# Mutations in a minibinder designed against YaaA

The target is the peroxide stress protein YaaA from Microbacteriaceae.

Target sequence: MLLLLPPSETKRDGGNAASGPSLVDAPADGTALSWPQLDGVRAGVVDDLVALSADPAAAAAALKISARLAESELERNRSIRSAPRLAAVDRYTGVLFDALDAGSLGRDARAWLEGHVAVQSACFGLVGVGEGIPAYRLSAGSRLPGATLRQRWAAACRTILADHDGLVVDLRSKGYAALGPLPASAVVPDVVTREPNGTTRALGHFNKHGKGAFVRALAERLATSGDEPTTAAGLVAAAAAAGFELEVDGAVSRLVLPAP

Starting binder sequence: GEDEGLTEAELLVKAIADIGRRLPWHRAEFEEDLRKLAEEARRNPGNIDKHIRKLEEMVREYRRVVELMVEFQLRNFREKLRRARARR

This is the structural model for those sequences.
């Protein structure tokens, strides 16, 4: 089973030696990231992001960042090859990753997470959550010169996801999902909240919190049980055992968050 | 673990610091969503009632998510406190 997460706009600073050497110090044949067939696209995106970030006015417009953020974010981008790396799940911040709270997971749940969860990065493509990345600023909606991020990522990521041996569960936002199109067999739950009146609706930030909490609960439950869901029905059962209501009805699926 | 040997007060101070580190990240995510809504409103100025409803929804979500983050940090603190007291 492979779960797909979106990245965050904000990132933690720093890194550690356990996450690998800087991209400058890495072996010539790659980043040591999963899916080394993506390394050519990764290199091209990094090259274009570094070049863009040398022109502050063009970069601020293309990256859609405020003037307040521009100086620090562009320096991150310009330094991307020499910057320290940190595991993706510890690099990303914000609502989803706070609810996931990977730093507080026990060893077995952390190992499960690293074996079953990947992030769709605009900069690096598909990255296992335990794999080291530098800090950067680039989103699915950003416009690099030349080919779009969708044009750069979609075909290679689609092949990887279609070739995955097992269930694929997509928790990415629409913009990031477009960078890695899914096989028809993938579970793509709409994340909804049950209101006090019994109706359900989608909520933006609360949906992100729910995604993080769901992935955490699965990691803790499945690391203990050793179960490996291979079907939608198996996933529904695993979600229920972890305290989450997942509904799958043909091509439609919903992750129902408990009322606040 | 890493909290072993901390006093009860040190555990609380650490929990407060954890909350404090997370608040700027939640605010930054909310500010980014506000920027996107402002951009959408400029592109589609005739849809004012829809934009107002989206803004109201975003404010309610932000409040609830911050509450949940604090509740999570408090539950983690209470668990650490329980373990520390059981070791006495």
């Amino acid at each position: 089973m492979l779960l797909l997460l979106p990245p965050s706009e904000t990132k933690r600073d720093g890194g550690n030696a356990a996450s690998g050497p800087s991209l400058v110090d890495a072996p010539a044949d790659g980043t040591a990231l999963s899916w080394p067939q993506l390394d050519g696209v990764r290199a091209g995106v990094v090259d274009d992001l570094v070049a863009l970030s040398a022109d502050p006015a063009a970069a601020a417009a293309a990256l859609k960042i405020s003037a307040r953020l521009a100086e620090s974010e562009l320096e991150r981008n310009r330094s991307i090859r020499s910057a320290p790396r940190l595991a993706a799940v510890d690099r990303y911040t914000g609502v989803l990753f706070d609810a996931l709270d990977a730093g507080s997971l026990g060893r077995d749940a952390r190992a499960w997470l690293e074996g079953h969860v990947a992030v769709q990065s605009a900069c690096f493509g598909l990255v296992g959550v335990g794999e080291g990345i530098p800090a950067y600023r680039l989103s699915a909606g950003s416009r690099l010169p030349g080919a779009t991020l969708r044009q750069r990522w979609a075909a290679a990521c689609r092949t990887i996801l279609a070739d995955h041996d097992g269930l694929v569960v997509d928790l990415r936002s629409k913009g990031y999902a477009a960078l890695g199109p899914l096989p028809a067999s993938a579970v793509v739950p709409d994340v909804v909240t049950r209101e006090p009146n019994g109706t359900t609706r989608a909520l933006g930030h609360f949906n992100k919190h729910g995604k993080g909490a769901f992935v955490r609960a699965l990691a803790e439950r499945l690391a203990t049980s050793g179960d490996e869901p291979t079907t939608a029905a198996g996933l529904v059962a695993a979600a229920a055992a972890a305290g989450f209501e997942l509904e799958v009805d043909g091509a439609v699926s919903r992750l129902v968050l408990p009322a606040p | 673990g890493e909290d072993e040997g901390l006093t009860e007060a040190e555990l609380l101070v650490k929990a407060i610091a954890d909350i404090g580190r997370r608040l700027p990240w939640h605010r930054a995510e909310f500010e980014e969503d506000l920027r996107k809504l402002a951009e959408e409103a400029r592109r589609n100025p005739g849809n004012i009632d829809k934009h107002i409803r989206k803004l109201e929804e975003m404010v309610r979500e932000y409040r609830r998510v911050v509450e949940l983050m604090v509740e999570f940090q408090l539950r983690n603190f209470r668990e650490k406190l329980r373990r520390a007291r059981a070791r006495r």

All structures and binding outcomes described here are computed, not measured.

## H26L

H26L is predicted to make the binder bind the target less well than the starting design does. His26, in the binder's first helix, rests against the target's Val95 and Asp98 and forms a hydrogen bond with Asp98. With leucine, the binder cannot be placed reliably on the target. Leucine could suit Val95, but it offers the carboxylate of Asp98 no polar partner, which may explain the loss.

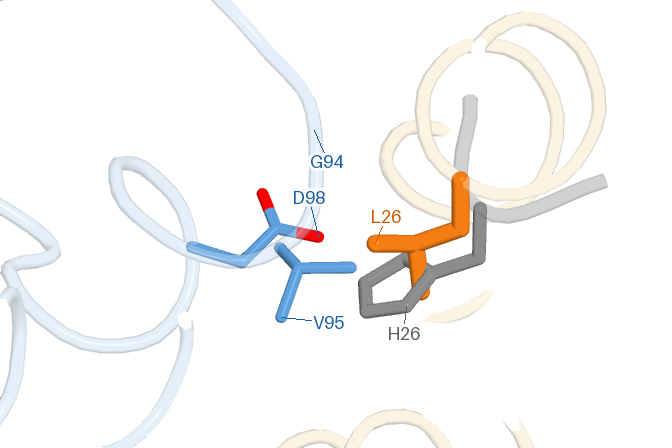
H26L near the target's Gly94, Val95 and Asp98, overlaid on the earlier pose, with the old side chain gray, the new one orange and target residues blue. Throughout, dashed lines are the polar contacts of just the one model drawn; a bond that most other predictions lack is treated as absent in the text.

## E29R

Carrying E29R, the modelled complex appears less stable than that of the starting design, which remains the best so far. Glu29, also in the first helix, lies against the target's Gly94 and Val95 and hydrogen bonds to the Val95 backbone. The arginine variant has no well-defined binding position. Arginine is longer and cannot accept a hydrogen bond as glutamate does, so it plausibly fits this backbone site poorly.

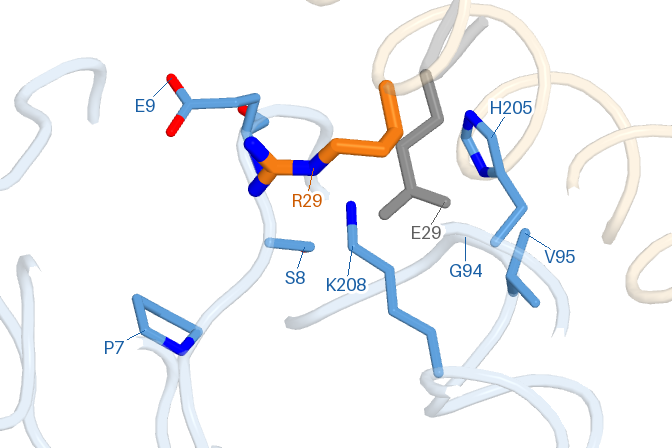
E29R overlaid on the earlier pose, with the target's Ser8, Glu9, Gly94, Val95 and Lys208 among the residues drawn.

## H26A

The H26A variant's affinity is estimated to be lower than that of the best design so far, and its placement is uncertain. Alanine removes both the ring that touches the target's Val95 and the hydrogen bond to Asp98. Since a large and a small nonpolar residue each fare worse, the shared problem is probably the missing polar group. The starting design is kept.

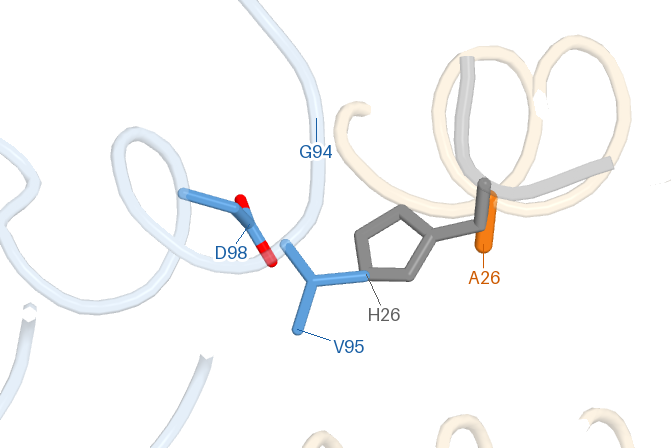
H26A beside the target's Gly94, Val95 and Asp98.

## H26Q and A86R

Consider H26Q with A86R, a pair that greatly improves predicted binding. Gln26 keeps the contact with the target's Val95 and the hydrogen bond to Asp98, consistent with a need for a polar side chain here. Position 86, near the end of the second helix, has no lasting target contact as either alanine or arginine.

Elsewhere, the binder's Trp25 gains a contact with the target's Thr10, and its Glu61 gains a hydrogen bond to the Phe206 backbone. The binder's Glu29 and Asp33 stop packing against Val95 and His205, respectively, and its Glu31 loses a salt bridge to the target's Arg68. Neither mutation is tested alone, so the gain belongs to the pair. Both are carried forward.

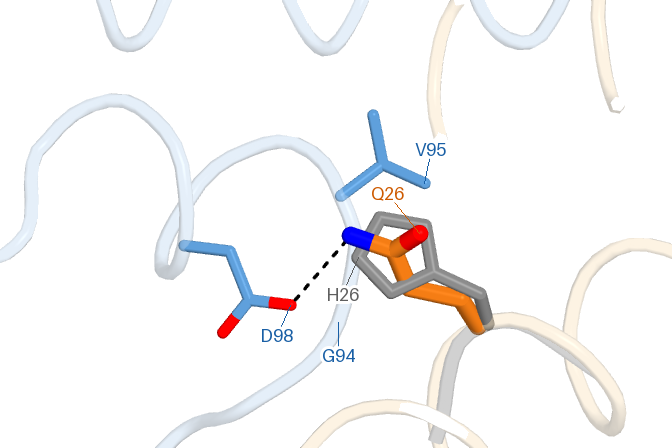
H26Q beside the target's Gly94, Val95 and Asp98.

## A28E

Modelling suggests that, upon A28E, the binder loses much affinity relative to the best design so far. Ala28, in the first helix, only grazes the target's Thr10. Glutamate presses against Thr10 and forms a salt bridge with the target's Arg137. Meanwhile, the binder's Arg27 comes near the target's similarly charged Arg68, and its Glu57 loses contact with Leu203, although an unfavorable pairing of binder Arg60 with target Arg201 disappears. The larger side chain may shift the binder at a cost that the salt bridge cannot repay. Alanine stays.

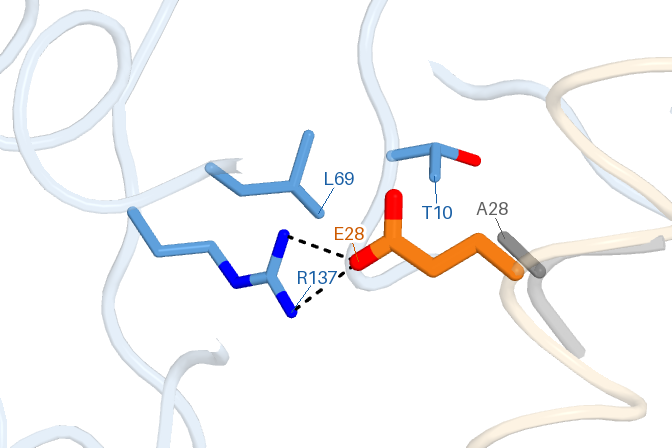
A28E with the target's Thr10, Leu69 and Arg137.

## E61D and M69A

With E61D and M69A, the predicted association deteriorates sharply from that of the best design so far. Both positions lie in the second helix. Glu61 touches the target's Leu203 and hydrogen bonds to the backbone of Gly204, His205 and Phe206, while Met69 just brushes Asp98. The double mutant yields no dependable model of the complex. Shortening either side chain could matter, and this design cannot separate the effects. Neither mutation is kept.

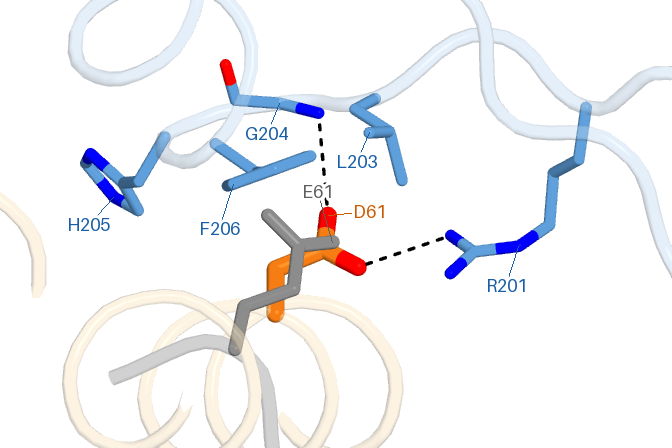
E61D with the target's Arg201, Leu203, Gly204, His205 and Phe206.

## E29S and R60Q

Together, E29S and R60Q are predicted to make binding much weaker than in the best design so far, and the binder's position becomes uncertain. Serine may be too short to reach the target's Val95 backbone as Glu29 does. Replacing Arg60, in the second helix, removes a positive charge near the target's Arg201, which would ordinarily be expected to help. Position 29 is therefore the likelier cause, though this is not isolated, and both mutations are dropped.

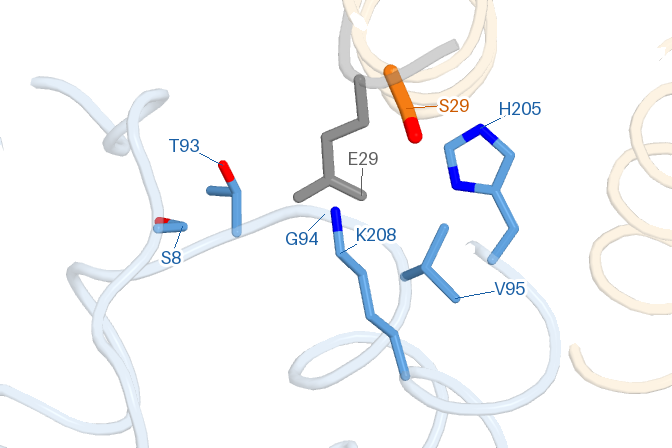
E29S overlaid on the earlier pose, with the target's Ser8, Thr93, Gly94, Val95, His205 and Lys208.

## F72R

Carrying F72R, the modelled complex appears more stable than that of the best design so far. Phe72, in the second helix, lies against the target's Asp101 and Arg216. Arginine preserves both contacts, and the binder's Met69 now packs against Asp98. A flexible, positive side chain may suit the acidic surface around Asp101 better than an aromatic ring, despite the nearby positive charge of Arg216. F72R is carried forward.

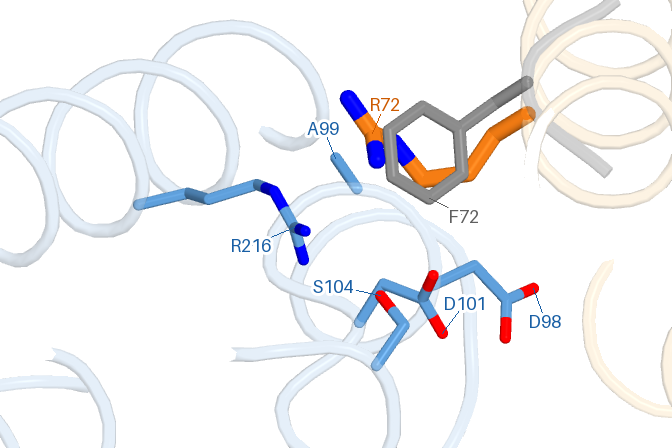
F72R with the target's Asp98, Ala99, Asp101, Ser104 and Arg216.

## E61P

The E61P variant's affinity is estimated to be far below that of the best design so far, and no reliable binding arrangement emerges. Proline cannot reproduce the hydrogen bonds from Glu61 to the target's backbone between Gly204 and Phe206. It also tends to bend a helix, so lost bonds and distortion may both contribute. Glutamate stays.

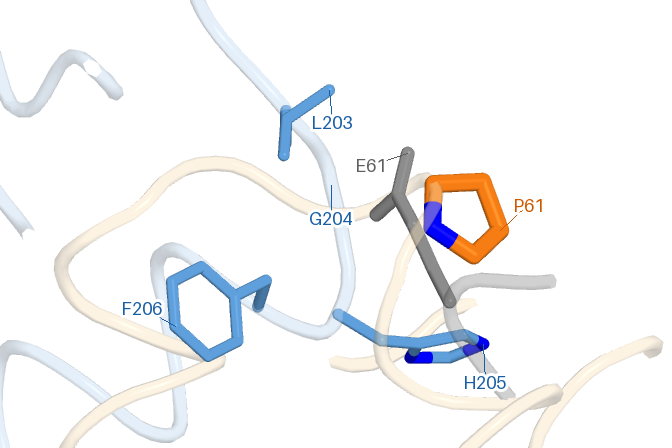
E61P overlaid on the earlier pose, with the target's Leu203, Gly204, His205 and Phe206.

## E29Q

Consider E29Q, which leaves predicted binding about where it is in the best design so far. Gln29 no longer packs against the target's Val95, but it keeps the hydrogen bond to that residue's backbone and the contact with Gly94. Read alongside the arginine and serine variants, this suggests that the right reach and a hydrogen bond acceptor matter more than negative charge. With no clear gain, Glu29 is retained.

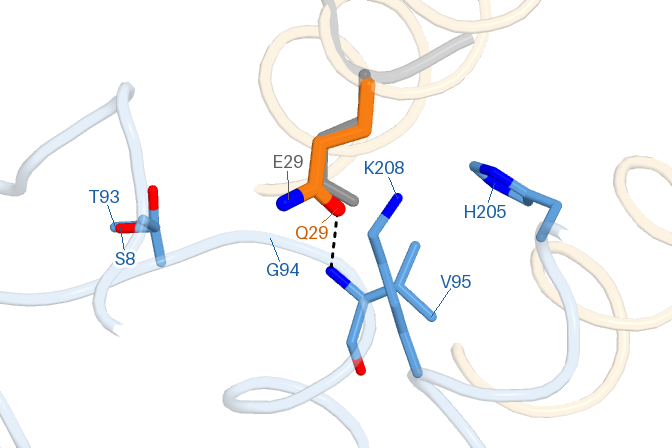
E29Q with the target's Ser8, Thr93, Gly94, Val95, His205 and Lys208.

## V65Y

Modelling suggests that, upon V65Y, the binder loses a great deal of affinity relative to the best design so far. Val65, in the second helix, nestles among the target's Val95, His205 and Phe206. The tyrosine variant cannot be positioned with confidence. Its bulky ring probably overfills a largely nonpolar space that valine fits closely, and the mutation is dropped.

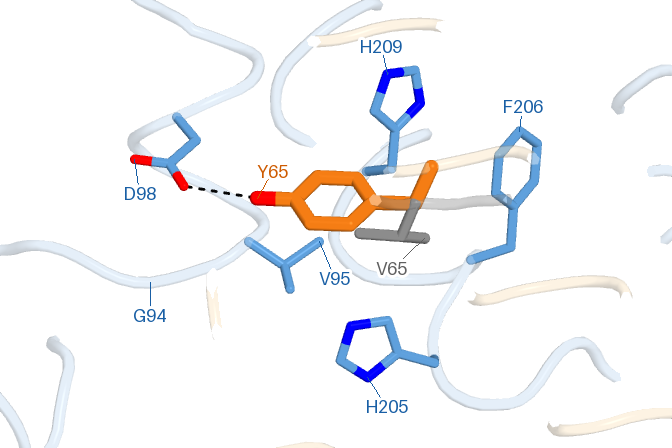
V65Y with the target's Gly94, Val95, Asp98, His205, Phe206 and His209.

## E57D

With E57D, the predicted association holds at about the level of the best design so far. Glu57, in the second helix, forms a salt bridge with the target's Arg201, and aspartate does the same. The flexible arginine can presumably accommodate the shorter acid. Glu57 is kept.

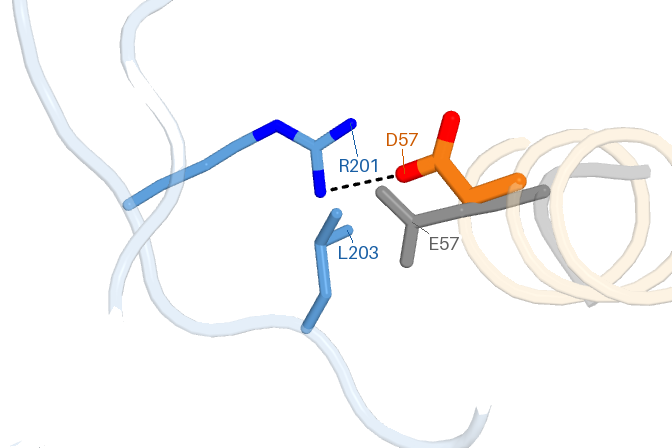
E57D with the target's Arg201 and Leu203.

## E61D

E61D on its own is predicted to bind about as well as the best design so far. Asp61 gives up the backbone hydrogen bonds and the contact with the target's Leu203, but forms a salt bridge with Arg201 and touches Phe206, which may compensate. The earlier loss with E61D and M69A thus points toward M69A or the combination, although the binder has since acquired F72R. Glu61 remains.

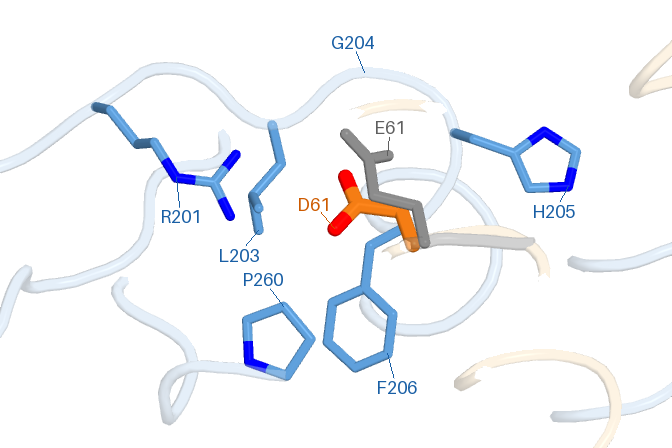
E61D with the target's Arg201, Leu203, Gly204, His205, Phe206 and Pro260.

## P24K

Carrying P24K, the modelled complex appears more stable than that of the best design so far. Neither proline nor lysine at this position in the first helix makes a persistent target contact, so contacts do not explain the gain. Removing proline may make the helix more regular just before Trp25 and Gln26. The mutation is kept.

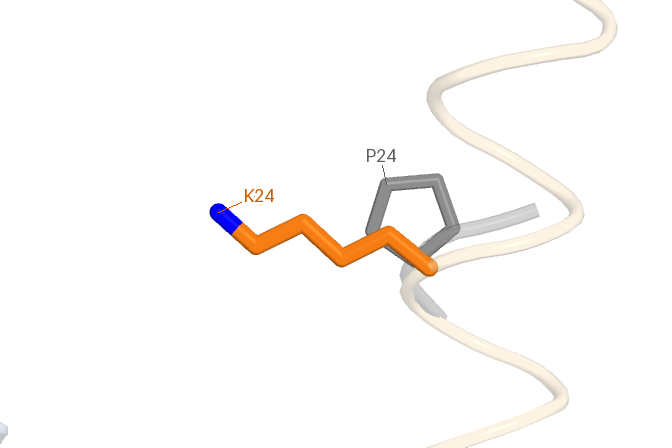
P24K, with no target residue near enough to be drawn.

## The resulting design

The best design overall carries P24K, H26Q, F72R and A86R. It is predicted to bind far better than the starting design, and its interface is modelled with confidence.

Final binder sequence: GEDEGLTEAELLVKAIADIGRRLKWQRAEFEEDLRKLAEEARRNPGNIDKHIRKLEEMVREYRRVVELMVERQLRNFREKLRRARRRR

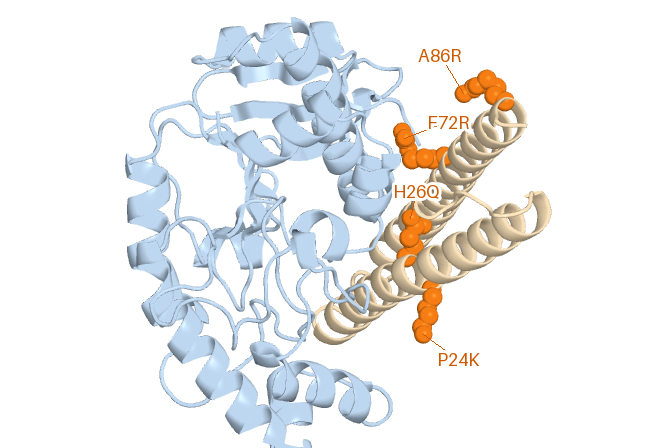
The final complex, with the target pale blue, the binder pale orange and side chains that differ from the start as orange spheres.

## What the target wants from a binder

On the first helix, the predictions favor a hydrogen bond donor such as glutamine at position 26, facing the target's Asp98, and glutamate or glutamine at 29, reaching the Val95 backbone. Alanine is preferred to glutamate at 28, and lysine to proline at 24. In the final model, the binder's Trp25 lies against the target's Thr10, Arg12 and Thr93, and its Arg22 forms a salt bridge with Asp98, although neither is varied.

On the second helix, the predictions favor a compact nonpolar residue at 65, between the target's Val95 and Phe206, with the binder's Arg64 and Leu68 also covering Phe206. Either acid serves at 57 and 61, near the target's Arg201 and its Gly204 to Phe206 stretch. Arginine is favored at 72, where it forms a salt bridge with the target's Asp101 in the final model, and methionine is probably worth keeping at 69.

The predictions argue against leucine or alanine at 26, arginine and possibly serine at 29, proline at 61 and a bulky ring at 65. As A28E illustrates, a new salt bridge does not by itself ensure better predicted binding.